The target is a bacterial DUF1579 family protein.

Target sequence: MDFEDWKEKLIGEWQGNTELYLEPPPKPGIASASKLSVAPVAGGSFIEINYDWTHEGEAQAGLLLVGYDEENAASAAWVDSFHMSSKVMPFTGTAVEGGATLLGSYEAPPGPDWGWRIVIRPLSANEFQIVMHNISPEGQEDLAVQAQYTRG

Starting minibinder: MRRRRRRRRILEIEEESRDGNRITVIVVDEDGDRWRMVYELEDGELTLVWVFWIWRFKDRDERRR

Backbone model:
């Protein structure tokens, strides 16, 4: 995948909604409106995905910094006022057609580390998706965040 | 057996609720971080099916101003 083509498809202003899952299905997600912007940073070597959302009447915000290399390897850093508060979560992954699949981990009590997957999926020139999964130490993935955006 | 002594220590349980076979607890660990933990009870056994870092709840007093 060509990072310039991928980057060009995402750069700009977006609006939509995000659903937060506080536990695995069948419990439904909690929806809120979200605005999102994508801009090139660090001389164009990275993109910055900056977004807002709301939980229980409180404003929330997050930032995902993403870079790709020429071999489709991806790296990212994620912060969010709700999920990781004051800590930066690093990710590595790969380009998929039109987007990225990113994997990170976090220390949780009790027991082994848990995983977190972020998938960034451009769907068209005017629509893209961010999907996140919580991954148990045994490898069970459950939807944690599902966000859908349209350009504007 | 000895799971408590090694990895991460929970200092207190702030909240506990139940919905069917799911038990949700909010805990505070030794570093002061808060976690939402969801267990499923099946055949007398609890399985941790969800962990969620909720550090943000430490700032709830700021929202009351």
């Amino acid at each position: 995948m060509d990072f310039e083509d991928w980057k060009e498809k995402l750069i700009g202003e977006w609006q939509g909604n995000t659903e937060l899952y506080l536990e695995p299905p069948p419990k439904p997600g909690i929806a809120s409106a979200s605005k999102l912007s994508v801009a090139p940073v660090a001389g164009g070597s990275f993109i910055e995905i900056n977004y807002d959302w709301t939980h229980e009447g409180e404003a929330q915000a997050g930032l995902l910094l993403v870079g790709y290399d020429e071999e489709n390897a991806a790296s990212a850093a994620w912060v969010d006022s709700f999920h990781m508060s004051s800590k930066v979560m690093p990710f590595t992954g790969t380009a998929v057609e039109g987007g990225a699949t990113l994997l990170g981990s976090y220390e949780a009590p009790p027991g082994p580390d848990w995983g977190w997957r972020i998938v960034i999926r451009p769907l068209s020139a005017n629509e893209f998706q961010i999907v996140m999964h919580n991954i148990s130490p045994e490898g069970q993935e459950d939807l944690a965040v599902q966000a859908q955006y349209t350009r504007g | 057996m000895r799971r408590r002594r090694r990895r991460r220590r929970i200092l207190e349980i702030e909240e506990e609720s139940r919905d069917g076979n799911r038990i949700t607890v909010i805990v505070v660990d030794e570093d002061g971080d808060r976690w939402r933990m969801v267990y499923e009870l099946e055949d007398g056994e609890l399985t941790l099916v969800w962990v969620f870092w909720i550090w943000r709840f430490k700032d709830r007093d700021e929202r009351r101003r």

All structures and binding effects here are computed rather than measured, so they may be mistaken.

## Design 1: R63K

R63K is predicted to leave binding about the same. This position lies in the binder's helix, where neither arginine nor lysine makes lasting contact with the target. The starting sequence remains the best design so far.

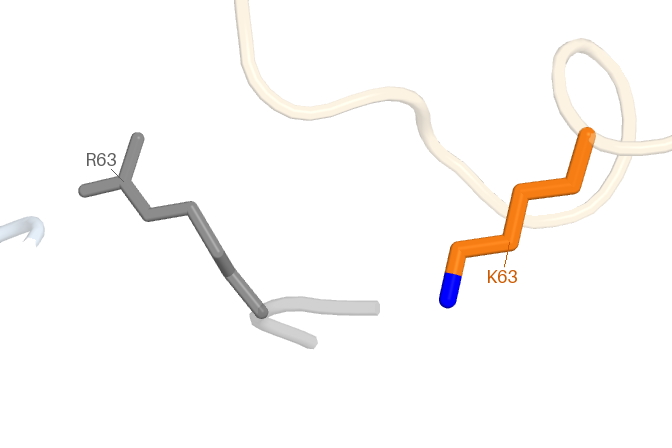
R63K, with the old binder laid onto the new pose and the old side chain gray and the new one orange; target residues, blue in close-ups, are too distant to be drawn. Throughout, dashed lines are the polar contacts of just the one model drawn; the description keeps to bonds found in a majority of the models.

## Design 2: V51M

With V51M, predicted affinity holds steady, and the edit is not kept. In the binder's fourth strand, V51 makes backbone hydrogen bonds to target Y106 and N134 and rests against A108 and W114. Methionine preserves these and reaches target P109 and P110. The position seems to accept either hydrophobic side chain, with no benefit from extra reach.

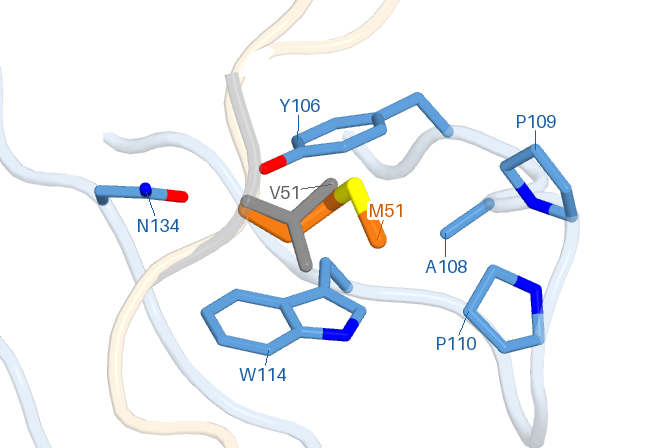
V51M with target Y106, A108, P109, P110, W114 and N134.

## Design 3: W35F/W50H/R63K

W35F/W50H/R63K is predicted to weaken binding and is dropped. Binder W35, in the third strand, had covered target Y106 through P109. Binder W50, in the fourth, had touched target L22, E23, P24, N134, D142 and A144 and hydrogen-bonded to the L22 backbone. The new complex cannot be modelled reliably. Since R63K was neutral alone, shrinking one or both tryptophans is the likely cause.

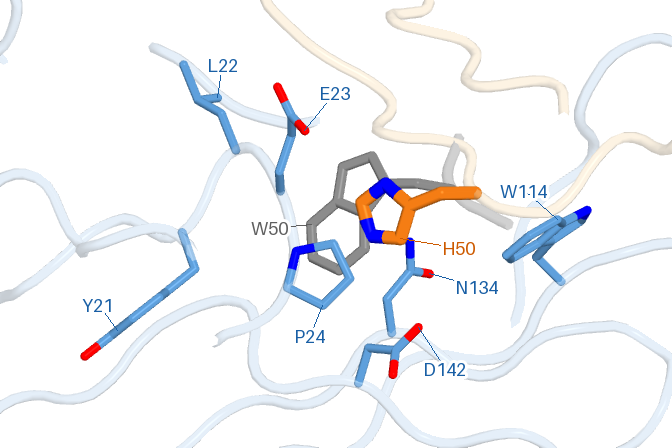
W50H with target Y21, L22, E23, P24, W114, N134 and D142.

## Design 4: L48I

L48I makes no appreciable difference to predicted binding and is not adopted. Both leucine and isoleucine at this fourth-strand position lean against target W114, which suggests that either branching pattern suits the aromatic ring.

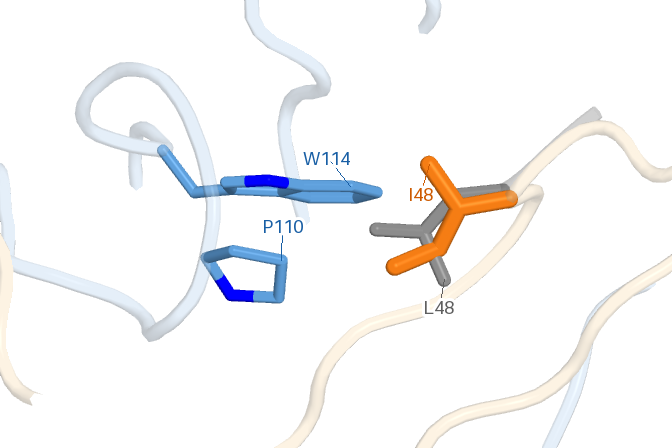
L48I with target P110 and W114.

## Design 5: D29K/W55Y/R56F

Predicted affinity is essentially unchanged by D29K/W55Y/R56F, so the starting design stays. In the binder's second strand, K29 meets target P109, which aspartate only grazed. In the loop after the fourth strand, Y55 loses tryptophan's contact with target S85, while F56 reaches S85 and S86, where arginine had no steady partner. These shifts may cancel out, or each may matter little.

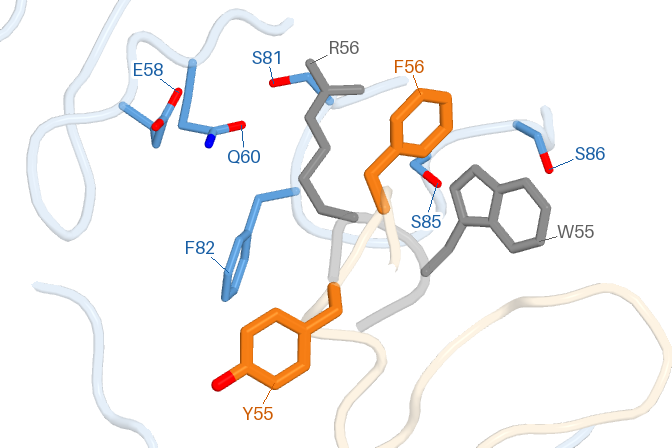
R56F and W55Y with target E58, Q60, S81, F82, S85 and S86.

## Design 6: D33A

D33A has little effect on predicted binding and is set aside. Alanine removes the salt bridge from the binder's third strand to target K87, and binder W55 loses touch with target S85. That charge pair appears dispensable, perhaps because water competes well for both partners.

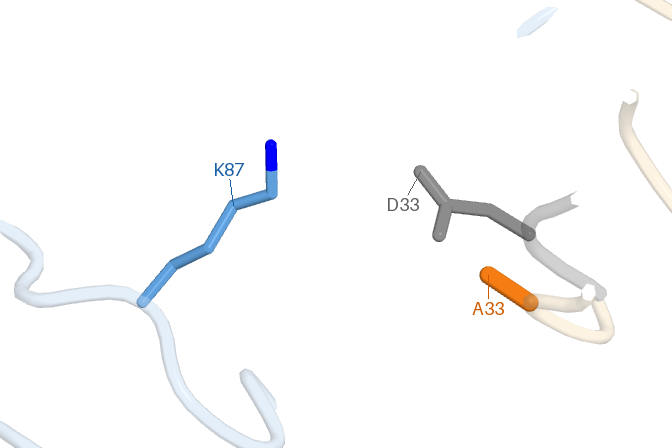
D33A with target K87.

## Design 7: I10V

After I10V, predicted affinity stays level, and isoleucine is retained. Valine in this binder loop still lies against target P109, so the extra carbon of isoleucine seems unnecessary for that small hydrophobic contact.

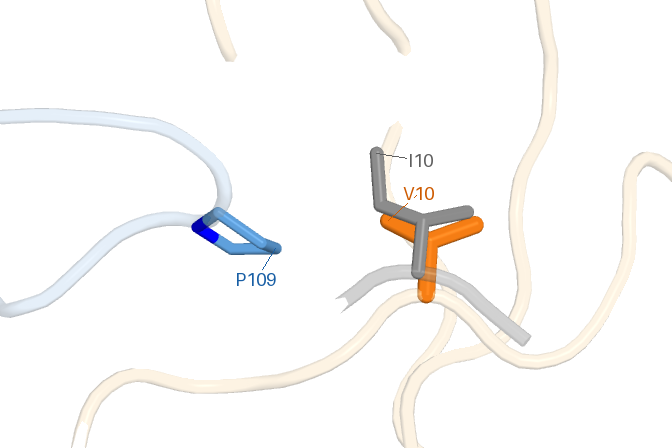
I10V with target P109.

## Design 8: R22K/Y39L/W50H

Predicted affinity falls with R22K/Y39L/W50H, and the edits are discarded. Binder R22, in the second strand, had formed a salt bridge with target E23 and hydrogen bonds to the P24 and P25 backbone. Binder Y39, in the third, only brushed target P110. The new binding position is too uncertain to read contacts from. W50H recurs from design 3, making it a suspect, but lysine may also fail to reproduce arginine's spread of hydrogen bonds.

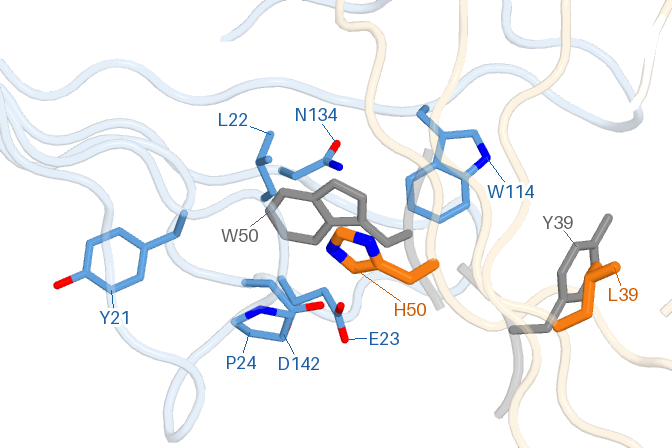
W50H and Y39L with target Y21, L22, E23, P24, W114, N134 and D142.

## Design 9: W50K/W55L/F57I

W50K/W55L/F57I is predicted to weaken binding sharply and is not kept. No dependable arrangement of the complex emerges. The binder's loop residues had offered little: W55 touched target S85, and F57 had no stable contact. Replacing the broad ring of W50 with a flexible, charged chain is therefore the likeliest cause, though it is not tested alone.

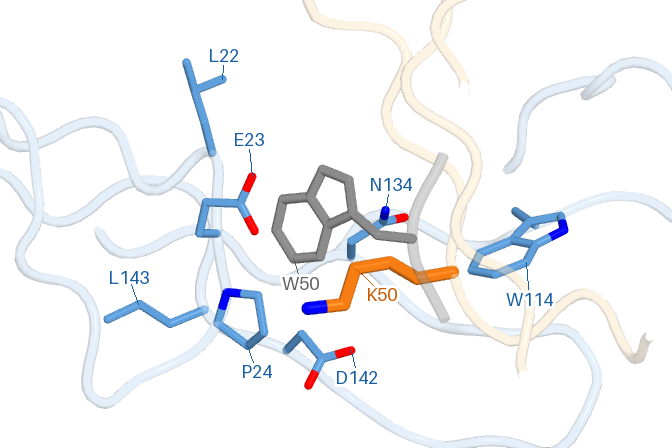
W50K with target L22, E23, P24, W114, N134, D142 and L143.

## Design 10: F52M

F52M is predicted to strengthen binding, giving a new best design so far. In the fourth strand, phenylalanine touched target L20, L22, F82, H83 and W116, whereas methionine holds only L20 and H83. Meanwhile, binder W50 gains target Y21, and binder W55 trades target S85 for E58 and F82. The contacts at position 52 do not explain the gain. Possibly a flexible side chain in this largely hydrophobic pocket lets its neighbours settle better.

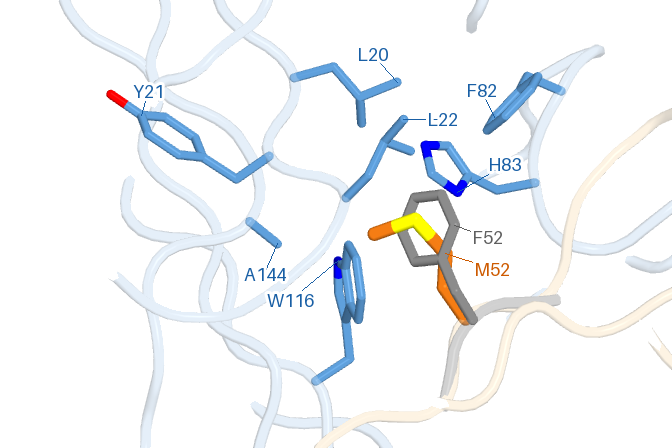
F52M with target L20, Y21, L22, F82, H83, W116 and A144.

## Design 11: W55P

Predicted affinity rises with W55P, which is carried forward alongside F52M. Tryptophan in this binder loop touched target E58 and F82, with a backbone hydrogen bond to F82. Proline keeps only the nonpolar contact with F82. Again the contacts alone do not account for the result, but proline restricts the backbone and may hold the loop in a useful shape.

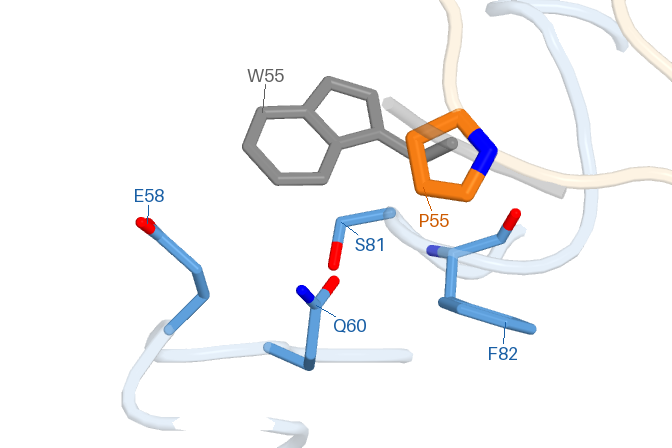
W55P with target E58, Q60, S81 and F82.

## Design 12: R36Q/W50I/P55S

With R36Q/W50I/P55S, predicted affinity falls steeply, and design 11 remains the best design so far. The binder can no longer be placed with confidence. The edits remove the charge that third-strand R36 paired with target E23, the W50 ring beside target Y21 through P24, and the proline against target F82. Any could contribute, although every design replacing W50 has fared worse.

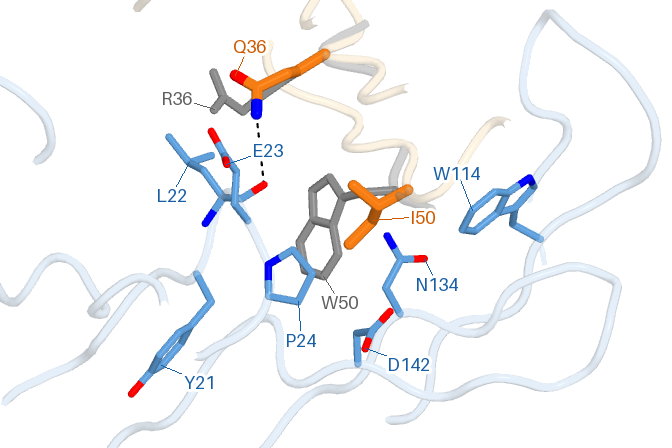
W50I and R36Q with target Y21, L22, E23, P24, W114, N134 and D142.

## Design 13: M37N

M37N leaves predicted binding much as it was and is not adopted here. Methionine in the third strand scarcely reached target P110, while asparagine's amide hydrogen-bonds to the P109 backbone. Binder L48 gains target P110 and binder W53 gains a backbone bond to target H83, but binder V51 loses its backbone bond to target Y106. The gains and the loss may offset each other.

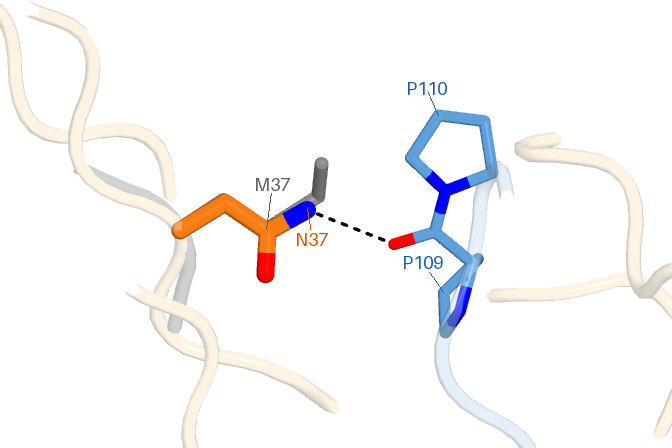
M37N with target P109 and P110.

## Design 14: M37N/W53E/F57S

M37N/W53E/F57S is predicted to strengthen binding, and all three edits enter the best design so far. Fourth-strand W53 had lain against target H83, M84, K87 and Y106. Glutamate keeps H83 and M84, hydrogen-bonds to S85 and forms a salt bridge with K87. Binder N37 again bonds to the target P109 backbone, binder R8 gains a salt bridge with target E107, and loop position 57 still has no steady contact.

Because M37N alone was neutral, the fit of glutamate to this polar, positively charged patch is a plausible explanation. A contribution from F57S, or from the combination, cannot be excluded.

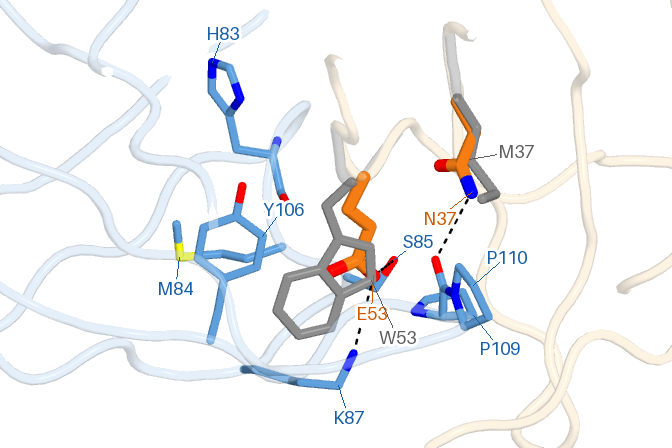
W53E and M37N with target H83, M84, S85, K87, Y106, P109 and P110.

## Design 15: R8K

R8K neither raises nor lowers predicted affinity appreciably, so arginine stays. In its binder loop, R8 touched target P109 and held E107 through a salt bridge and a hydrogen bond to its backbone, but sat near the like charge of target K87. Lysine merely skims P109. Losing attraction and repulsion together may explain the even result.

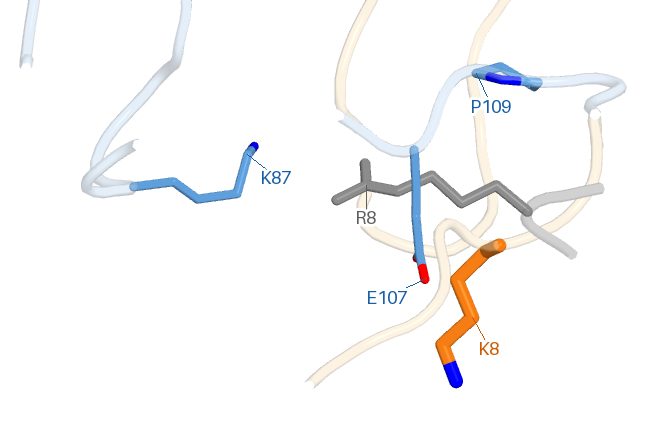
R8K with target K87, E107 and P109.

## Design 16: R36V

R36V is predicted to weaken binding and is discarded. Arginine lay along target L22, hydrogen-bonded to its backbone and paired with E23, despite the nearby positive charge of target K27. Valine hardly reaches L22 or E23. Binder R22 also loses its salt bridge to E23, and a new hydrogen bond from binder T24 to E23 apparently fails to compensate. This single edit suggests that arginine's length and charge help secure this target loop.

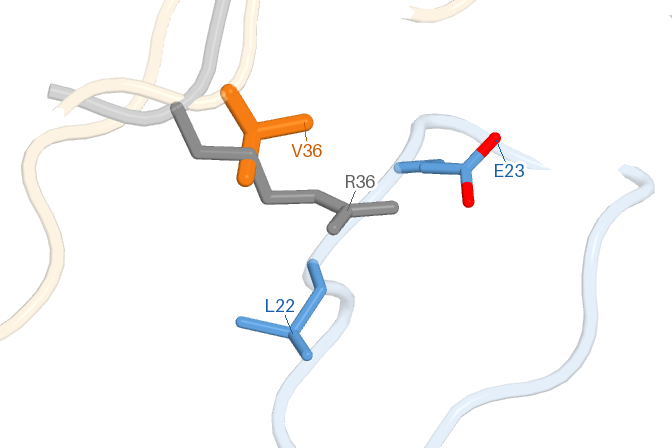
R36V with target L22 and E23.

## Design 17: M52A

Predicted affinity falls with M52A, so methionine stays. In the best design so far, M52 contacts target L20, F82, H83 and W116. Alanine holds none of them, and binder E53 loses H83 too. Together with design 10, this suggests that the pocket needs filling, and that a flexible chain fills it better than a rigid ring.

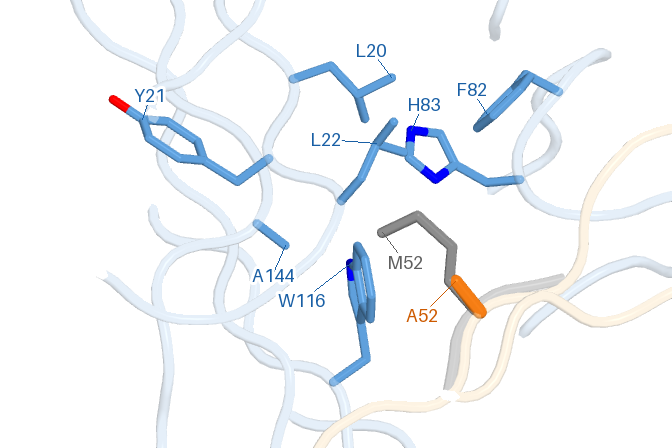
M52A with target L20, Y21, L22, F82, H83, W116 and A144.

## Design 18: E53I/I54N/R56N

E53I/I54N/R56N is predicted to weaken binding and is not kept. Isoleucine at 53 retains target H83 but loses M84 and the polar links to S85 and K87. In the adjoining binder loop, N54 gives up isoleucine's contact with target F82, while position 56 remains marginal. Binder R8 and D33 lose their salt bridges as well. The result fits a useful role for E53, but the loss at position 54 could also be responsible.

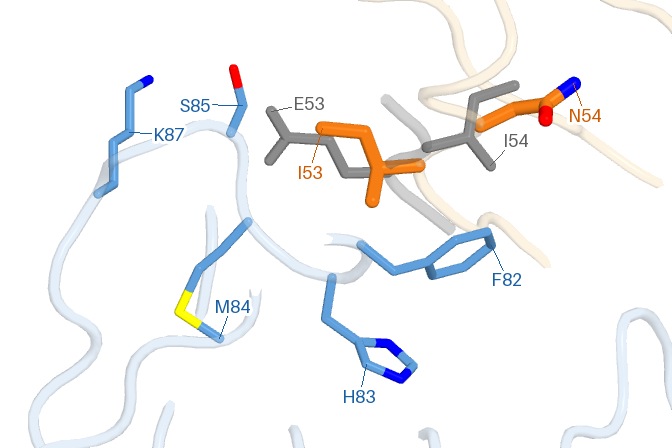
E53I and I54N with target F82, H83, M84, S85 and K87.

## The overall best

Design 14 is the best overall, carrying M37N/F52M/W53E/W55P/F57S. It is predicted to bind far more strongly than the starting design, and its interface is modelled with confidence.

Final sequence: MRRRRRRRRILEIEEESRDGNRITVIVVDEDGDRWRNVYELEDGELTLVWVMEIPRSKDRDERRR

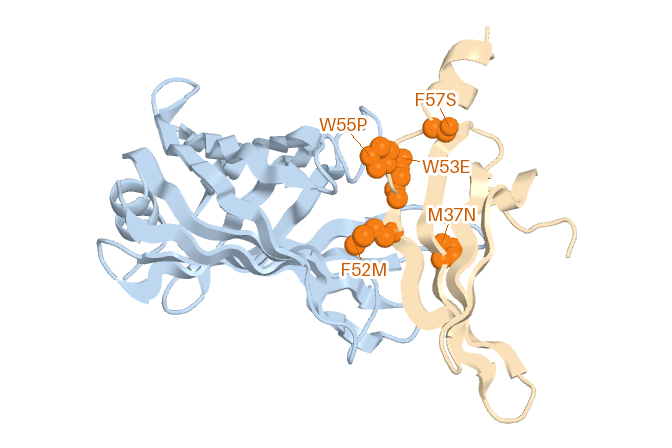
The final complex, with the target pale blue, the binder pale orange and side chains that differ from the start shown as orange spheres.

## What this target wants

The predictions favor an interface centred on the binder's fourth strand. They favor tryptophan at 50, spanning target Y21 through P24 and N134, D142 and A144, although its replacements always came with other edits. Position 51 suits valine or methionine, with a backbone bond to target N134. Position 52 does best with methionine among target L20, F82, H83 and W116. Glutamate at 53 appears to suit target S85 and K87, and proline at 55 is favored beside target F82.

Outside that stretch, the predictions favor arginine at binder position 36 against target L22 and E23. Binder R22, W35 and I54 are worth preserving on less direct evidence. Positions 8, 10, 33, 37, 48 and 63 tolerate the edits tried.

The predictions argue against replacing W50, shortening R36 to valine or emptying the pocket at 52. They also caution against choosing edits by contacts alone, since added contacts can bring no predicted gain and a smaller side chain sometimes fares better.